Designing a minibinder for CGI121

A methionine sits on a helix near the C-terminal end of our target, with leucines and an arginine on the neighbouring turns. That target is CGI121, a subunit of the EKC/KEOPS complex, from a fungus of the order Sordariales.

Target sequence: MELERLLFEQLHIDNVPPTYHVHAALFRDVTNAKFLHEQLLARNSGFEYAFVDATAIFSRTQLLSAIFRALTGLINGRLATPNVHSEIVLSLSPNNNIADAYRRFGITPGLTQDIIVVKTWGHLSENVAGKPVRLTDDEISKTTDWTKVCKYYKLNDLPVVDAEKDPVARRVMLERLAIMSMALRGV

We began with a 69-residue helical minibinder, for which no reliable placement on the target emerged.

Starting sequence: DDFFVFFLALLSMVLRDPSDKDKEAIKELLSRRLARNPDNPNIRRLYDAFERFLSGGADDFDDFLRFFR

Here is the predicted structure of the unmutated complex.
Amino acid sequence: MELERLLFEQLHIDNVPPTYHVHAALFRDVTNAKFLHEQLLARNSGFEYAFVDATAIFSRTQLLSAIFRALTGLINGRLATPNVHSEIVLSLSPNNNIADAYRRFGITPGLTQDIIVVKTWGHLSENVAGKPVRLTDDEISKTTDWTKVCKYYKLNDLPVVDAEKDPVARRVMLERLAIMSMALRGV
Amino acid sequence: DDFFVFFLALLSMVLRDPSDKDKEAIKELLSRRLARNPDNPNIRRLYDAFERFLSGGADDFDDFLRFFR
């Protein structure tokens, strides 16, 4: 599927090998999220993917930042979680609580309906029962829950943000602050 | 230090063309982290580097990296 294709070809950082190979896709109206979650709990080797709650994602840059951190951890032998895919989910979080990261950014059985699936060093599975769409900022933003995002990244009640009345400029500001909060994890 | 390399890499993605308001918002975030952990050398180093970036009139990420290093 064309929408499974790698989104990281444009991410270039001088200190990181340029050969990152990552596939990701956005699925809407997923009907088998409980099944997917059960496969992760069972540690089924055929289901080594990052399954990300799409409502907590506001941009490609946010997602790519978490993937980059997880890959860097893998390359340097410093994973805090069992594998690079679980590390992607942790890396979306602004704190080191692994259970909170899974609860906030992973699948919640019975509730999660929109999922971003990420696979490093391989191909996406056809086992996701949902409607694939392009993983673009426009499509991502259609389901972003900004109340959730601001809560998770602690972006409420910031005077500089509250003073910015242009909704476009405020959105850019919030997005940058959220990514900074992810980067500061463990600090 | 792998944390600082990763953090600098993410800053290049986020700070590539920040407005003056974006810079102030980032300063506020760092100030809150510093106030919570005033003796944390990582937060202090990041705050000081960012302050030099703002006061030195640096216009791009490469200039910021020189202040940080």

Every structure and every effect on binding that you will meet here was computed, and none was measured.

Design 1. Engineered into the starting binder, p.Ala9Val left predicted binding about the same. The change put a branched, greasier side chain in the binder's first helix. Neither version found a convincing position on the target, so there were no contacts to compare, and we kept the starting sequence.

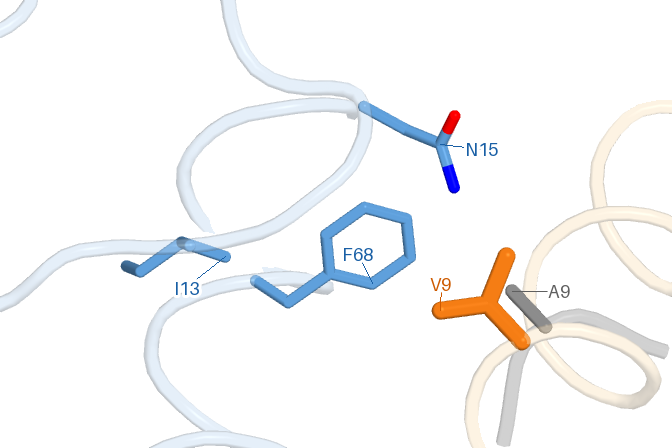
The p.Ala9Val change near target Ile13, Asn15 and Phe68, with the old side chain in gray, the new one in orange and target residues in blue. Only one of the repeated predictions is pictured each time, with dashes for its possible hydrogen bonds; only those that persist from model to model count as bonds in the text.

Design 2. In the p.Ala25Lys variant, the modelled bond with the target was weaker than in the starting binder. A small side chain in the second helix had become long and positively charged. With both placements uncertain, contacts could not tell us why this hurt. Alanine stayed.

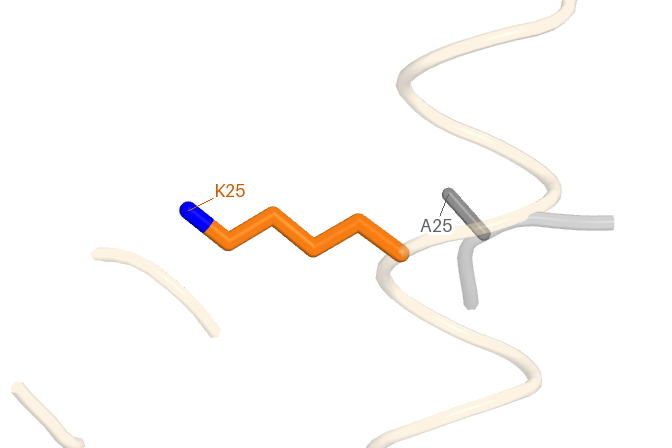
The p.Ala25Lys change, with the old binder laid onto the new pose and no target residue near enough to draw.

Design 3. With p.Asp2Ser/p.Val5Ile applied, binding was expected to be roughly maintained. This time we could read a placement: in the binder's first helix, Ser2 grazed target Arg78, while Ile5 found no lasting partner. Neither change was carried forward.

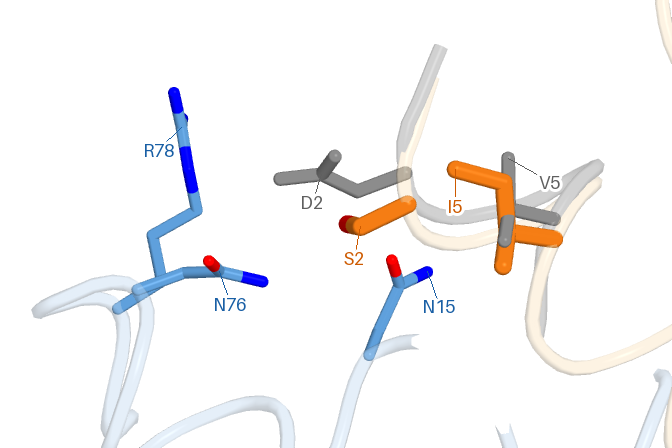
The p.Asp2Ser/p.Val5Ile changes, shown with target Asn15, Asn76 and Arg78.

Design 4. Introduced into the starting binder, p.Ala9His tightened predicted binding. The binder now settled onto the target, yet His9 itself made no consistent contact, so the contacts left the gain unexplained. Since valine here had made no difference, the larger, polar ring may have offered something that a small hydrophobic group could not. This became the best design so far.

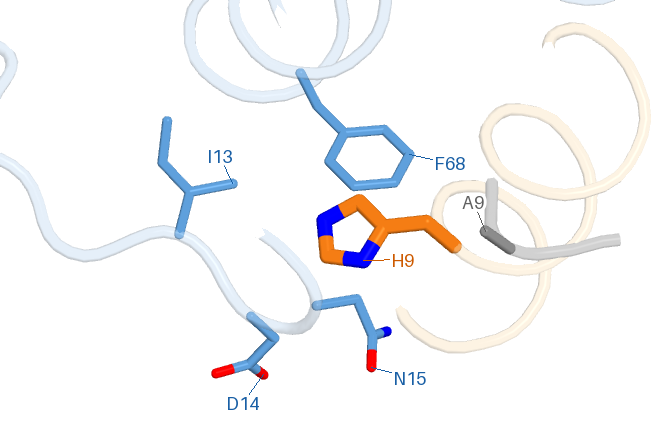
The p.Ala9His change, shown with target Ile13, Asp14, Asn15 and Phe68.

Design 5. The p.Leu15Glu variant was predicted to bind more weakly than the best design so far. Leu15, in the binder's first helix, had rested against target Arg176 and Met180; with glutamate, the placement became uncertain again. You might expect an acid to welcome a nearby arginine, but losing a nonpolar partner for the methionine probably mattered more. We kept leucine.

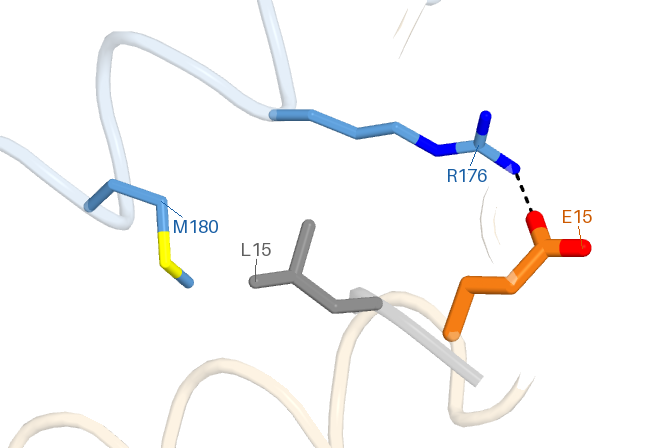
The p.Leu15Glu change beside target Arg176 and Met180.

Design 6. With p.Glu28Gln applied, computed binding was enhanced. Glu28, in the binder's second helix, had leaned on target Leu158. Gln28 instead lay against target Pro159 and Val160 and hydrogen-bonded to the Val160 backbone. An amide can donate a hydrogen bond where a charged carboxylate cannot, which plausibly suited this loop. Elsewhere, binder Leu11 and Ile26 reached target Met180 and binder His9 hydrogen-bonded to target Asn15, although binder Arg32 left target Leu158. We carried Gln28 forward.

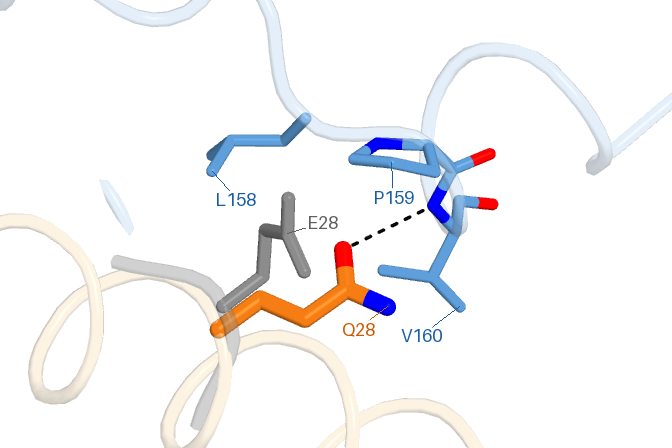
The p.Glu28Gln change beside target Leu158, Pro159 and Val160.

Design 7. Engineered into the best design so far, p.Asp17Gly loosened predicted binding. Asp17, in the loop after the binder's first helix, had only brushed target Arg176, and glycine held no steady contact. Binder Val14 also lost its packing against that arginine, while binder Arg32 regained target Leu158. Perhaps a more flexible loop supported Val14 less well in this particular design. Aspartate stayed.

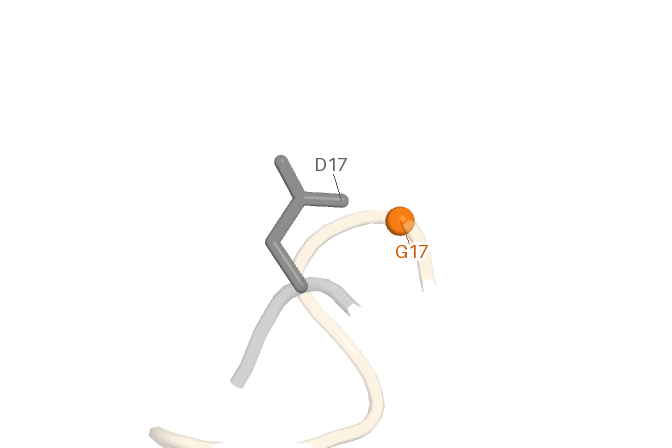
The p.Asp17Gly change, with no target residue near enough to draw.

Design 8. In the p.Leu29Pro variant, the modelled bond was far weaker than in the best design so far. Leu29 had pressed from the binder's second helix onto target Leu177 and Met180, and without it no dependable placement remained. Proline probably cost both that hydrophobic fit and the regularity of the helix, since it lacks a backbone amide hydrogen. We set it aside.

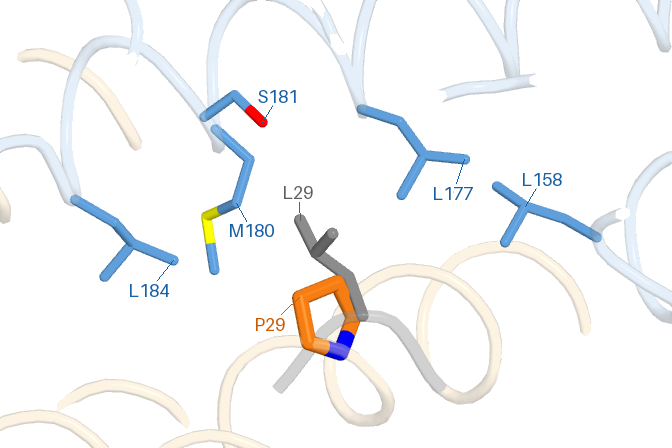
The p.Leu29Pro change among target Leu158, Leu177, Met180, Ser181 and Leu184.

Design 9. With p.Arg33Ile applied, predicted binding was reduced. Arg33, further along the binder's second helix, had lain against target Leu184 and hydrogen-bonded to its backbone. Isoleucine, shorter and with no side-chain donor, scarcely reached that leucine. Contacts shifted elsewhere too, including new hydrogen bonds from binder Val14 to target Arg176 and from binder Arg32 to target Asp157, but these apparently did not compensate. We kept arginine.

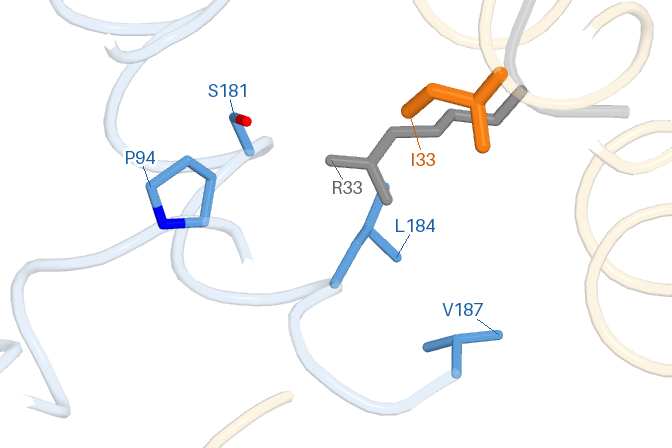
The p.Arg33Ile change, shown with target Pro94, Ser181, Leu184 and Val187.

Design 10. Built into the best design so far, p.Lys21Tyr greatly loosened predicted binding. Lys21, early in the binder's second helix, had formed a salt bridge with target Glu164, whereas the tyrosine variant had no trustworthy placement. The charge pair was gone, but the bulky, rigid ring may also have been hard to accommodate. Lysine stayed.

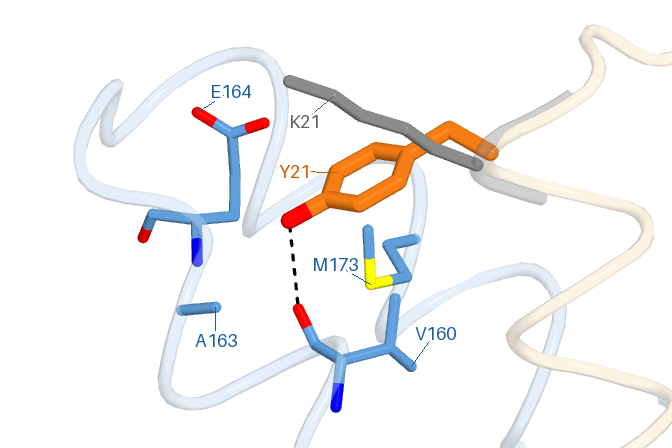
The p.Lys21Tyr change near target Val160, Ala163, Glu164 and Met173.

Design 11. In the p.Gln28Met variant, the computed bond was weaker than in the best design so far. Methionine gave up the packing on target Pro159 and Val160, along with the backbone hydrogen bond, and turned to target Leu158, much as glutamate had. Binder Arg32 also lost its hold on target Lys154, and new contacts elsewhere did not rescue the design. Of the three residues tried here, only glutamine offered a side-chain donor, which probably explained its advantage. We kept it.

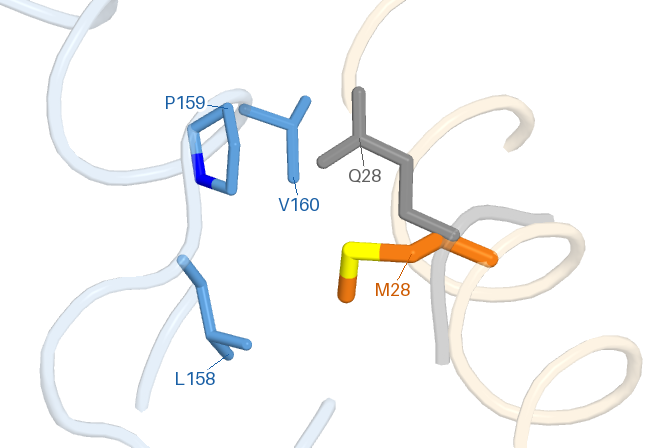
The p.Gln28Met change beside target Leu158, Pro159 and Val160.

Design 12. With p.Leu29Lys applied, binding was expected to be sharply reduced. The binder's packing on target Leu177 and Met180 again gave way to an uncertain placement. Lysine is comfortable in helices, so helix breaking could hardly explain both results at this position. More likely, the patch needed a hydrophobic partner and tolerated a charge poorly. Leucine stayed.

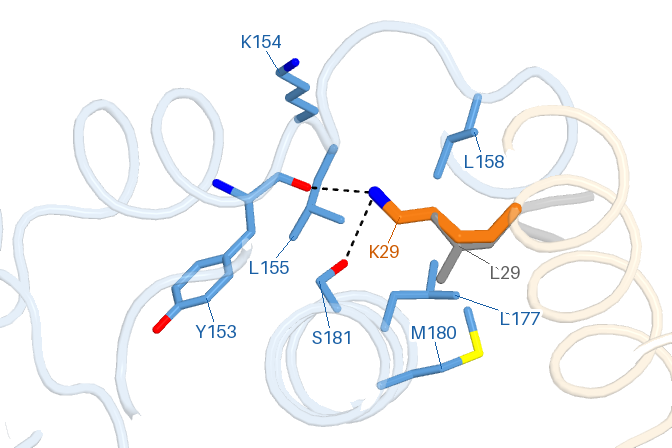
The p.Leu29Lys change, with target residues including Lys154, Leu158, Leu177 and Met180.

Design 13. Engineered into the best design so far, p.Leu10Gly/p.Met13Ile tightened predicted binding. In the binder's first helix, Leu10 had packed against target Ser65 and Ala183, while Gly10 only skimmed target Ile179, Met180 and Ala183. Binder Met13 had grazed target Thr61, Leu64 and Ser65, while Ile13 sat firmly against target Thr61 and Ile179. The binder also lost its Phe7 contact with target Ala183 and its His9 hydrogen bond to target Asn15. Less bulk may have let the helix reseat, but we could not credit either change alone. Both were carried forward.

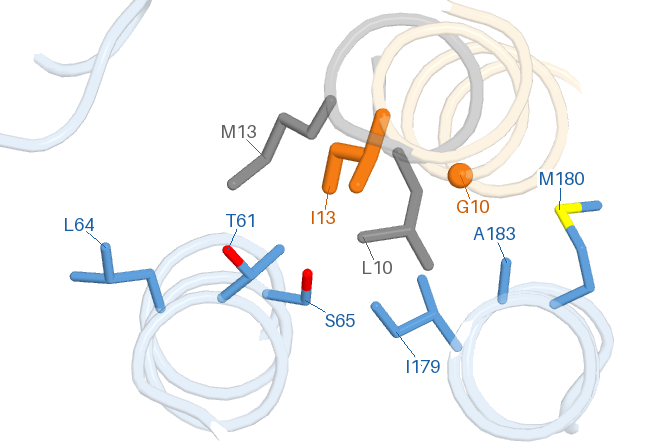
The p.Leu10Gly/p.Met13Ile changes among target Thr61, Leu64, Ser65, Ile179, Met180 and Ala183.

Design 14. In the p.Leu46Ala variant, the modelled bond was far stronger than in the best design so far. Leu46, in the binder's third helix, had packed on target Val187, whereas alanine just brushed target Leu184. Further away, the backbone of binder Asp17 gained a hydrogen bond to target Arg176, and binder Phe68 met target Asn15. Binder Leu11 left target Met180, and binder Arg32 stopped packing on target Lys154. Why would a smaller residue help? Possibly leucine had propped the binder in a poorer position. We adopted Ala46.

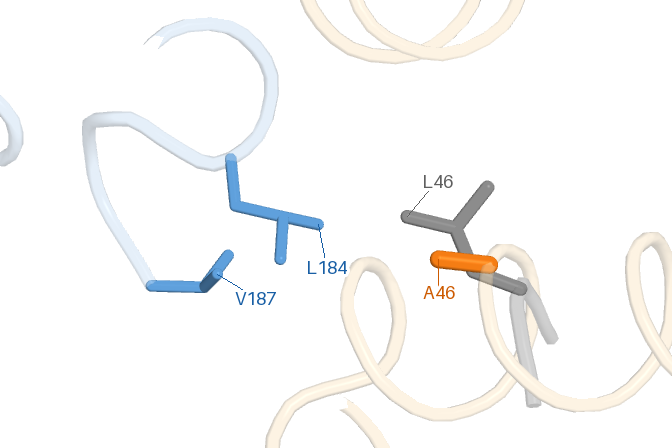
The p.Leu46Ala change beside target Leu184 and Val187.

Design 15. With p.Lys21Ala/p.Asn42Arg applied, predicted binding was about maintained. Binder Ala21 lost the salt bridge and only lightly met target Val160, Glu164 and Met173. In the binder's third helix, Arg42 packed on target Val187, which asparagine had merely grazed. Binder Gln28 slipped off target Pro159, and binder Phe68 off target Asn15. The salt bridge thus seemed dispensable here, suggesting that bulk had contributed to tyrosine's penalty, though Arg42 could have masked a loss. We took neither change.

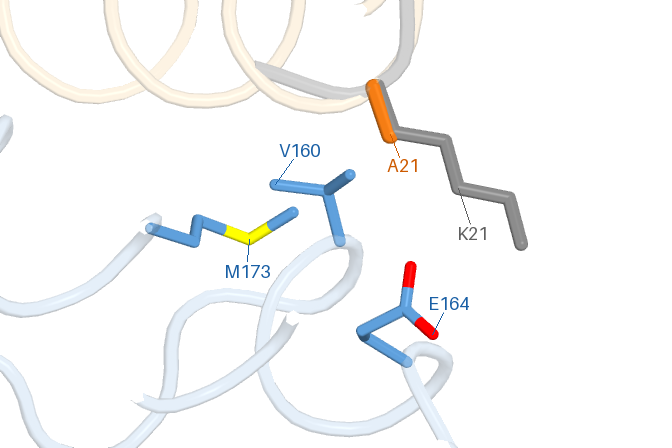
The p.Lys21Ala change near target Val160, Glu164 and Met173.

Design 16. Added to the best design so far, p.Asp17Gly/p.Asn42Arg roughly preserved predicted binding. Binder Gly17 kept the hydrogen bond to target Arg176, which ran through the backbone and needed no side chain. Binder Arg42 again packed on target Val187, and binder Phe68 again left target Asn15. That backbone bond may explain why glycine was tolerated now, although compensation by Arg42 remained possible. Neither change was kept.

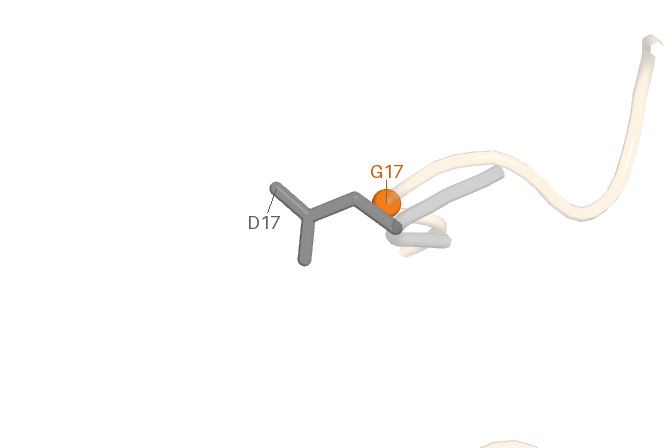
The p.Asp17Gly change, with no target residue within drawing distance.

The best design overall was therefore design 14, carrying p.Ala9His/p.Leu10Gly/p.Met13Ile/p.Glu28Gln/p.Leu46Ala. Its predicted binding was far better than that of the starting binder, and its interface was modelled with confidence.

Final sequence: DDFFVFFLHGLSIVLRDPSDKDKEAIKQLLSRRLARNPDNPNIRRAYDAFERFLSGGADDFDDFLRFFR

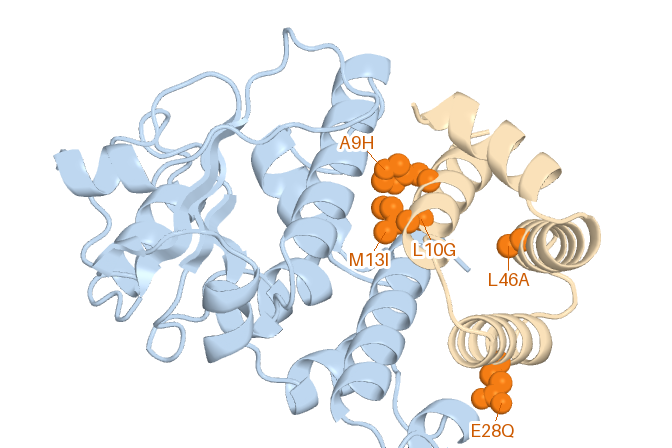
The whole final complex, with the target in pale blue, the binder in pale orange and the side chains that differ from the start as orange spheres.

So what did this target want? The predictions favored hydrophobic cover for target Met180, the methionine we began with, and its neighbours Leu177, Ile179 and Leu184. Binder Leu29 was the clearest requirement, joined in the final model by Phe3, Phe7, Val14, Ala25, Ile26 and Leu30. Alongside them, binder Phe6 and His9 lay against target Phe68.

Around that patch, the predictions favored well-placed polar groups: binder Gln28 for the backbone of target Val160, and a long arginine at binder position 33 to reach target Leu184. Target Arg176 was held by the backbone of binder Val14, Arg16 and Asp17, and by a salt bridge from binder Asp22, a position we never varied. The predictions also favored restraint in size, with alanine at binder position 46 and glycine at 10 paired with isoleucine at 13.

On the binder, they argued against proline or lysine at 29, glutamate at 15, lysine at 25, tyrosine at 21, isoleucine at 33, and glutamate or methionine in place of the amide at 28.